# Fitting a minibinder to a Xanthomonas mobilization protein

A site that mixes exposed hydrocarbon with charged groups poses a double problem: a binder must cover the oily patches without stranding polar atoms away from water. The target here, a putative plasmid mobilization protein from Xanthomonas, presented such a site across its helices and a connecting loop. The binder was a helical protein of 73 residues.

Target sequence: MATERLESLKAKKAQLAAQISKLEARESDKARKERTKALILFGTALEKQIKKGDQDGRLRSLILGNLTEKDGQKALSYIESIEHSNVADS

Starting binder sequence: SEEEQRELDERILSSLALGGYNLFLNARENGTYDGKVTDKDLKSVTKFVRERVKLASPETKQFVLDIVASLLQ

Computed backbone of the complex, before any changes:
């Protein structure tokens, strides 16, 4: 009786621990997805501003000022393509 | 101090600009973002950005919020 009770309590403890772990993982994943989407939307806003004629080159400088790698070259190449497409036949 | 505030502002701006633009480029390249902005999306990015610039100077807060406002155009 007491041994069966102890085994049952150990099983419930293990079940609760597993449930907590799943909930923590789910909340962490949800927060990461929300942050990623918000950053993507901010990047969209940056592109719109660059297409309108970047404010004194400030947006370009903010994006490129901390880039030293492959991602930086990708961003620079795209920004320059946007800027060149806005120059009409000059 | 004013110098510390300027350094914080620049760090906040650089983090948002670098992170946002790289993630945007990757999402566009992978086809996971269609370019549409809903009212819910606008509210979400505004809330996110306000939290990230919470400690920035008023001038920097306004600059970032003006960028987000461009999504209305």
């Amino acid at each position: 009786m007491a041994t069966e009770r102890l085994e049952s309590l150990k099983a419930k403890k293990a079940q609760l621990a597993a449930q907590i772990s799943k909930l923590e993982a789910r909340e962490s994943d949800k927060a990461r997805k929300e942050r990623t989407k918000a950053l993507i939307l901010f990047g969209t806003a940056l592109e719109k501003q660059i297409k309108k004629g970047d404010q004194d080159g400030r947006l370009r400088s903010l994006i490129l000022g901390n880039l030293t790698e492959k991602d930086g070259q990708k961003a620079l190449s795209y920004i320059e393509s946007i800027e060149h497409s806005n120059v009409a036949d000059s | 101090s004013e110098e510390e505030q300027r350094e914080l502002d620049e760090r906040i701006l650089s983090s948002l600009a670098l992170g946002g633009y790289n993630l945007f480029l990757n999402a566009r390249e992978n086809g996971t973002y269609d370019g549409k902005v809903t009212d819910k999306d606008l509210k979400s990015v505004t809330k996110f950005v306000r939290e990230r610039v919470k400690l920035a100077s008023p001038e920097t807060k306004q600059f970032v919020l003006d960028i987000v406002a461009s999504l209305l155009q």

Nothing was measured experimentally; all structures and binding effects were computational predictions. Each round compared a single change with the reference, the best design up to that point.

## The surface around target Phe42

Round 1 changed Val49 to Leu in binder helix 2, and the predicted interaction was undisturbed. Either side chain rested against target Phe42. Some contacts elsewhere disappeared, including that of binder Val45 with the same ring. The extra carbon brought no net benefit, and Val49 stayed.

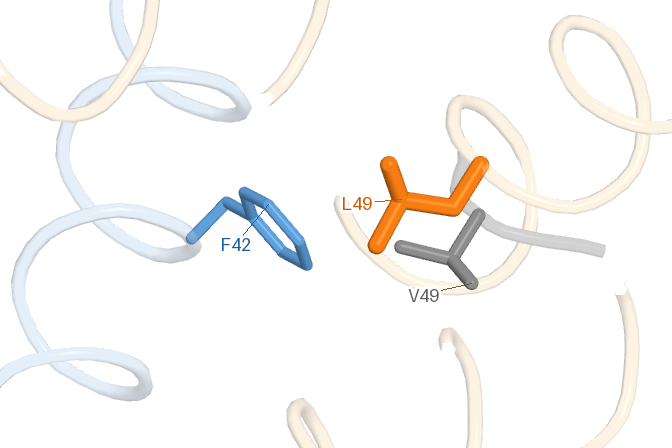
Binder Val49 to Leu beside target Phe42, with the old side chain gray, the new one orange and the target blue. Each close-up shows one of several predicted models, with close polar atoms joined by dashes; the discussion ignores those that don't recur across predictions.

In round 2, according to the structural model, Val68 to Ile in binder helix 3 left binding essentially unaffected. Valine also touched target Phe42, but isoleucine could not be placed reliably, so the contacts offered no explanation. The reference kept valine.

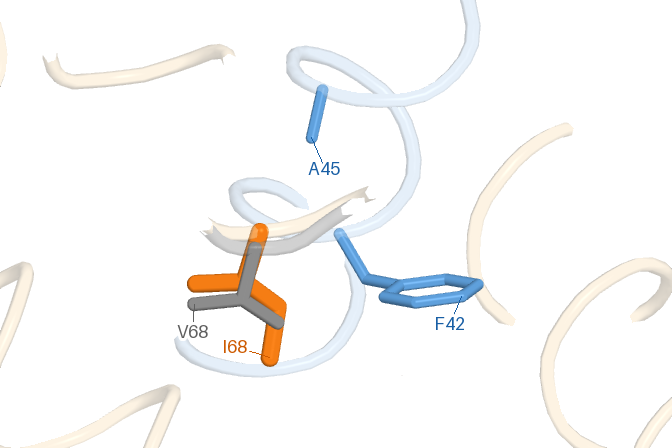
Binder Val68 to Ile, with target Phe42 and Ala45.

## The middle of binder helix 1 and the flanking contacts

Relative to the reference, Tyr21 to Phe in round 3 was predicted to bind better. In binder helix 1, tyrosine had occupied a pocket formed by target Leu46, Glu47, Ile63, Ala75, Tyr78 and Ile79. Phenylalanine kept these neighbors and added Ile50. The largely nonpolar pocket probably suited a ring without a hydroxyl, which is costly to withdraw from water. Although binder Arg28 lost its salt bridge to target Glu47, Phe21 was carried forward.

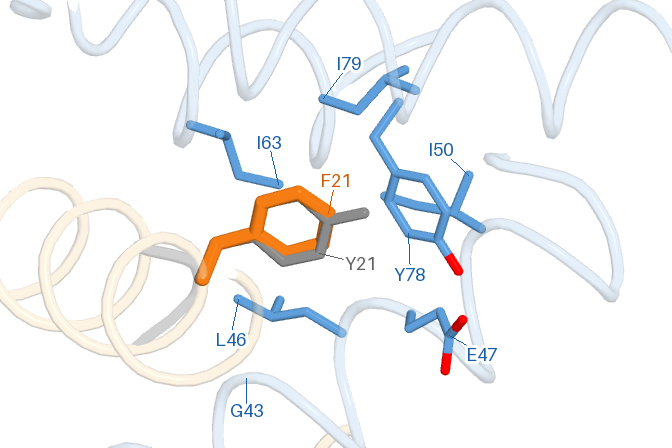
Binder Tyr21 to Phe among target Leu46, Glu47, Ile50, Ile63, Tyr78 and Ile79.

With Phe21 to Leu in place in round 4, the modelled binder engaged the target less well than the reference did. Leucine reached only Ala75 and Ile79 in the target pocket, suggesting that a smaller, branched side chain could not fill the space left by the ring. Restoring the salt bridge from binder Arg28 did not compensate, and Phe21 remained.

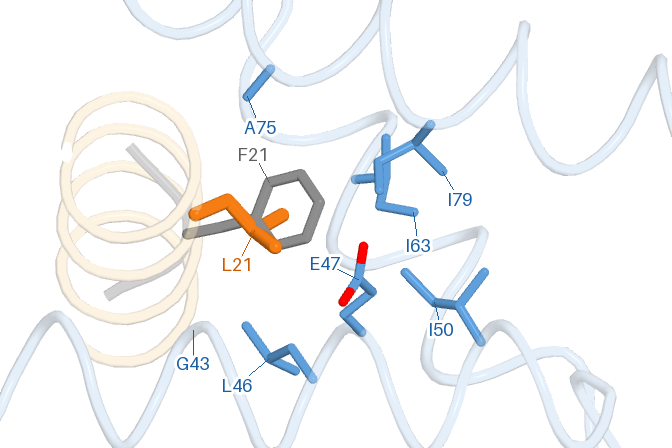
Binder Phe21 to Leu among target Leu46, Ile50, Ile63, Ala75 and Ile79.

When round 5 introduced Arg52 to Gln in binder helix 2, predicted binding held steady. Arginine had lain near the similarly charged target Arg35 in the starting design, but had no persistent partner in the reference. Glutamine only grazed Arg35. Any repulsion relieved was presumably small, and the change was not kept.

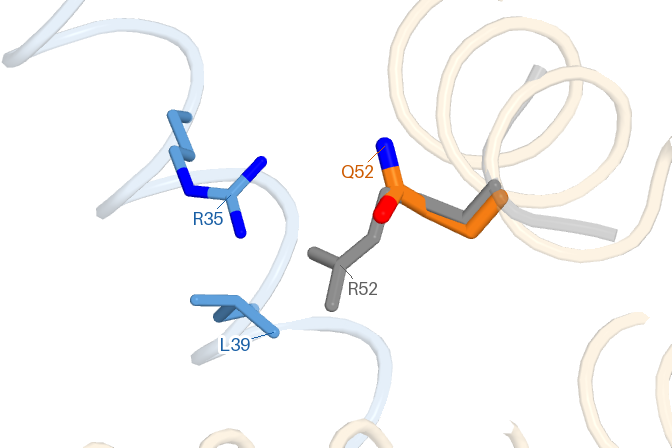
Binder Arg52 to Gln, with target Arg35 and Leu39.

Due to Gly20 to Tyr in round 6, the computed interaction was severely undermined. This glycine in binder helix 1 lightly touched target Leu39, Ile40 and Gly43. The position of tyrosine was uncertain, but a plausible inference is that the helices approached too closely to admit a bulky ring. Glycine was retained.

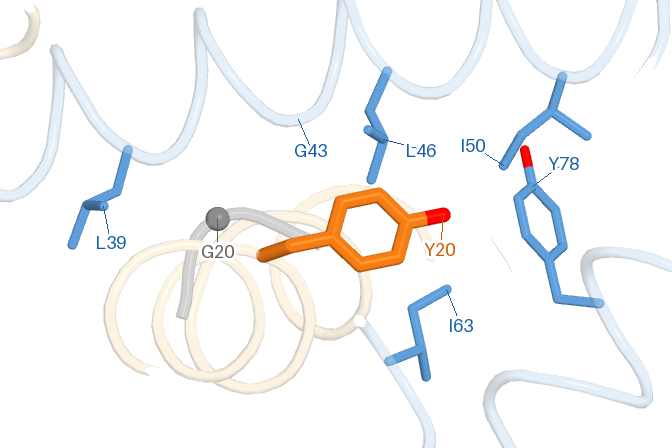
Binder Gly20 to Tyr, with target Leu39, Gly43, Leu46 and Tyr78.

According to the model in round 7, Asn26 to Gln in binder helix 1 left binding much as it was. Asparagine formed a hydrogen bond with target Lys74, whereas the longer glutamine found no lasting contact. That bond probably contributed little, as is common where water competes for a flexible lysine. Asn26 stayed.

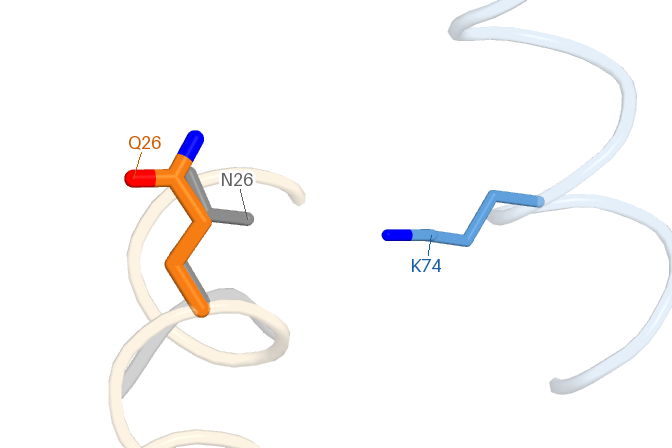
Binder Asn26 to Gln beside target Lys74.

Compared with the reference, Phe63 to Trp in round 8 was expected to bind about equally well. From binder helix 3, both rings lay against target Arg58, Leu59 and Leu62. The larger ring reached no new partner itself, and added contacts elsewhere, such as binder Ile67 with target Gln49, gave no evident advantage. Phe63 was kept.

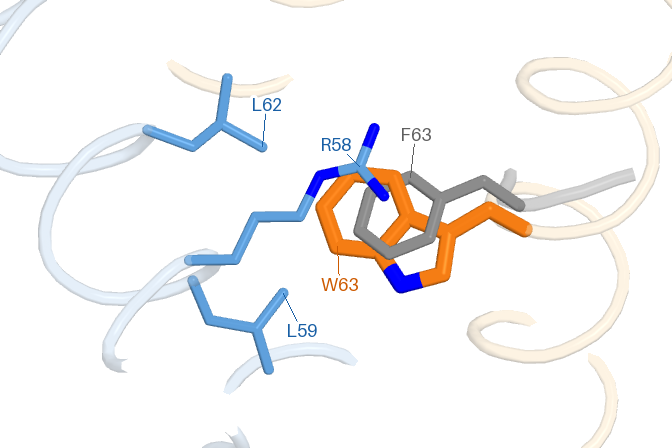
Binder Phe63 to Trp, with target Arg58, Leu59 and Leu62.

With Leu23 to Ala in place in round 9, predicted engagement was better than for the reference. Leucine, in binder helix 1, had touched target Thr36 and Leu39; alanine touched Leu39 and Ile40. A methyl group may have fitted more comfortably against the target helix, and alanine also favors helical structure. Ala23 joined Phe21 in the reference.

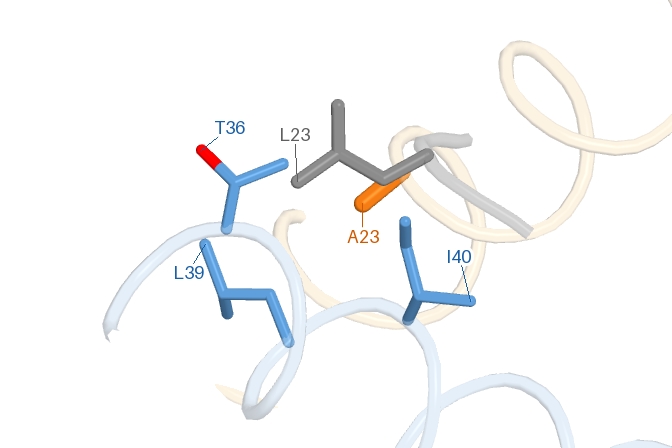
Binder Leu23 to Ala, with target Thr36, Leu39 and Ile40.

## The target helix from Phe42 to Gln49

Introducing Ile67 to Val in binder helix 3 in round 10 gave steady binding in the model. Valine preserved the contacts with target Phe42, Ala45 and Leu46, so the missing carbon appeared dispensable, even though binder Val45 lost touch with target Phe42. The reference was unchanged.

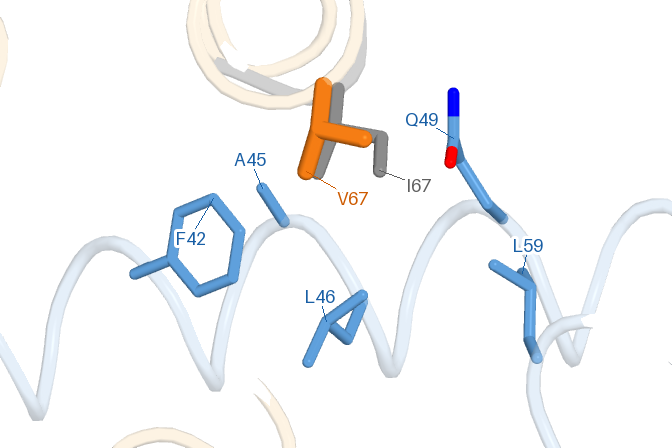
Binder Ile67 to Val, with target Phe42, Ala45 and Leu46.

After Leu16 to Val in binder helix 1 in round 11, the computed interaction was undisturbed. Both residues met target Phe42. Several binder side chains shared that ring, which may explain why the exact shape of this one mattered little. Leu16 remained.

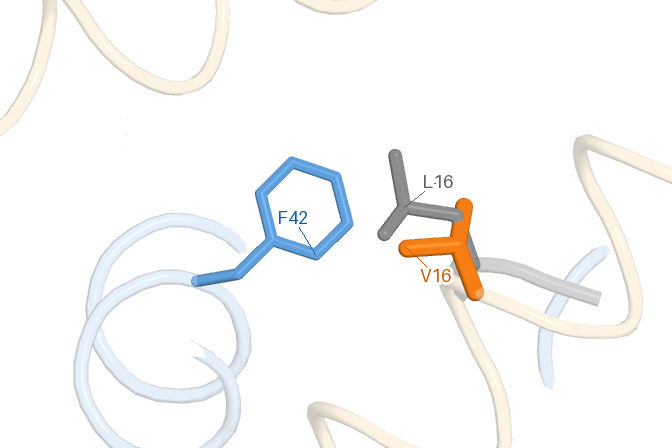
Binder Leu16 to Val beside target Phe42.

In round 12, the model indicated that Ser70 to Gly left binding largely unaffected. Serine, near the end of binder helix 3, leaned on target Gln49, while glycine merely brushed target Lys48. The serine contact apparently carried little weight, but removing it gained nothing, and Ser70 stayed.

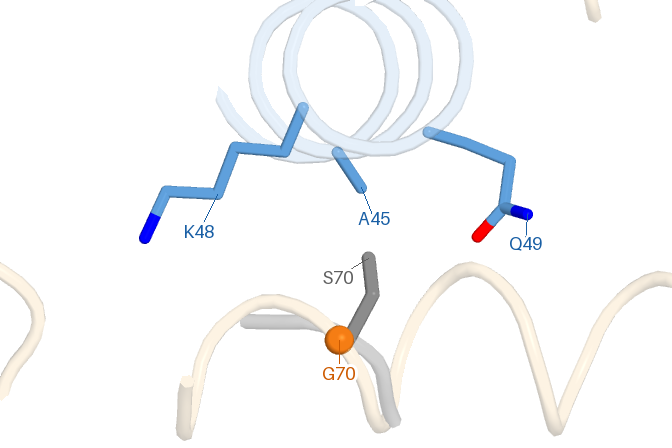
Binder Ser70 to Gly, with target Ala45, Lys48 and Gln49.

## The target loop and the helical faces

Relative to the reference, Leu18 to Ser in round 13 was predicted to bind far better. Leucine, in binder helix 1, had contacted only target Leu67. Serine nestled against the target loop at Asn66 and Leu67 and formed hydrogen bonds to the backbone of Leu62, Ile63 and Asn66. Nearby, binder Ser14 gained a hydrogen bond to the backbone of target Leu62, and binder Asn22 reached target Leu67. Removing bulk probably allowed a closer fit, although this change alone could not separate size from hydrogen bonding. Ser18 was carried forward.

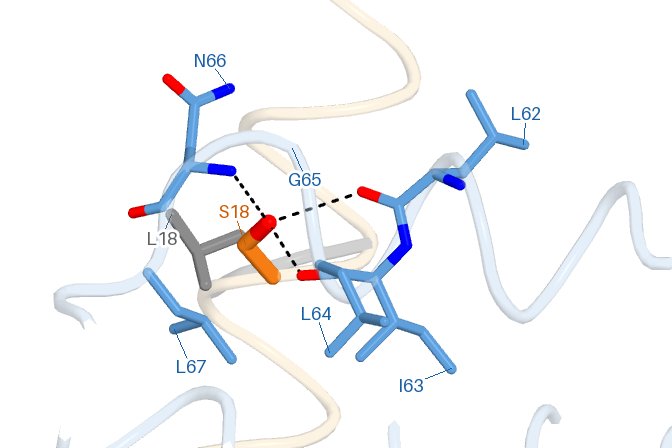
Binder Leu18 to Ser beside the target segment from Leu62 to Leu67.

With Phe21 to Leu placed in this new background in round 14, modelled engagement was far worse than for the reference. Leucine touched target Ile63, Ala75 and Ile79 but missed Leu46, Glu47, Ile50 and Tyr78. Binder Ser18 also lost its hydrogen bonds to target Leu62 and Ile63, suggesting that the ring helped seat the neighboring helical turn. Phe21 was again retained.

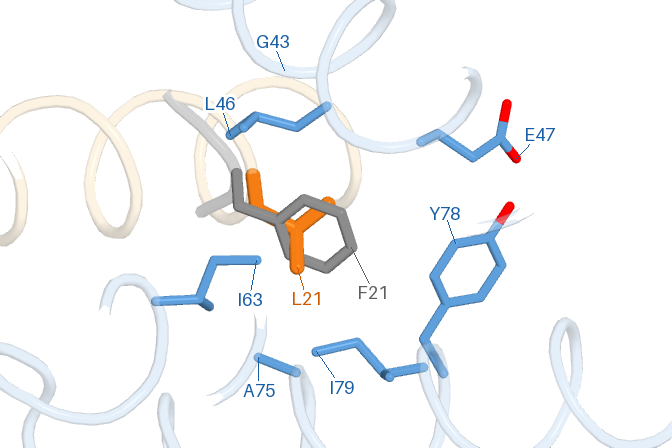
Binder Phe21 to Leu among target Leu46, Glu47, Ile63, Ala75, Tyr78 and Ile79.

When round 15 introduced Ser18 to Ala, predicted binding stayed level. Alanine lacked the hydroxyl for hydrogen bonding, yet fitted against target Ile63, Asn66 and Leu67. This implied that the advantage over leucine came mainly from small size. The reference kept serine.

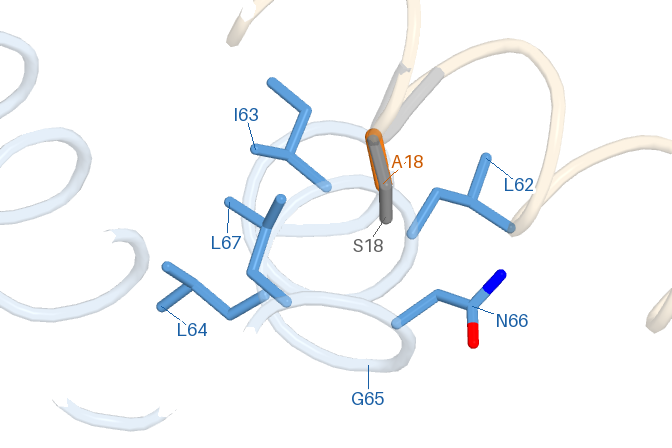
Binder Ser18 to Ala beside the target segment from Leu62 to Leu67.

Following Leu71 to Phe in binder helix 3 in round 16, the modelled interaction was undisturbed. Both side chains covered target Leu41, Thr44 and Ala45, so the ring appeared to add nothing. Binder Ser70 lost its hydrogen bond to the backbone of target Ala45 without evident cost. Leu71 stayed.

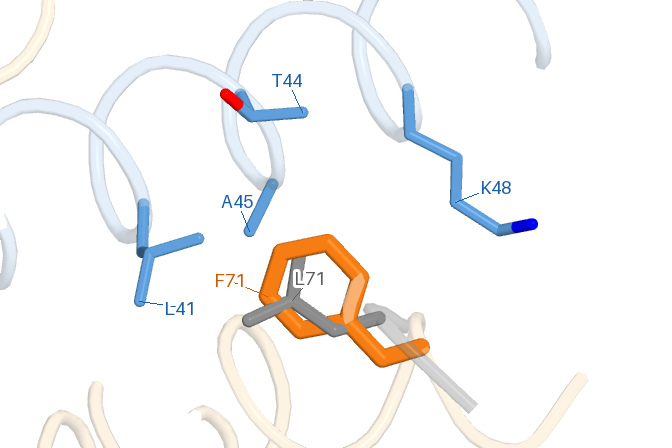
Binder Leu71 to Phe, with target Leu41, Thr44, Ala45 and Lys48.

## The interface as a whole

The best design combined Tyr21 to Phe, Leu23 to Ala and Leu18 to Ser. It was predicted to bind far better than the starting design, and its interface was modelled with confidence.

Final binder sequence: SEEEQRELDERILSSLASGGFNAFLNARENGTYDGKVTDKDLKSVTKFVRERVKLASPETKQFVLDIVASLLQ

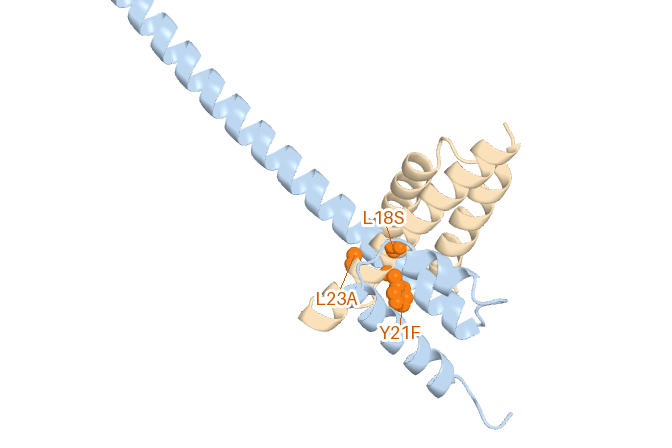
The final complex, with the target pale blue, the binder pale orange and the side chains that differ from the start as orange spheres.

The predictions favored a binder whose first helix set a large nonpolar ring among small residues. Phenylalanine at binder position 21 best suited the pocket lined by target Leu46, Ile50, Ile63 and Ile79. Around it, the preferred residues were serine or alanine at 18, against the target loop, and glycine at 20 and alanine at 23, against the target helix.

Binder positions 16, 49, 67 and 68 supplied hydrophobic cover around target Phe42, extended by positions 63 and 71. Each tolerated the similar nonpolar replacement tried, without predicted gain. Changes to the polar residues at binder positions 26, 52 and 70 likewise made little difference. The choices to avoid in the binder, according to the predictions, were tyrosine or leucine at 21, leucine at 23, and especially bulky side chains at 18 and 20.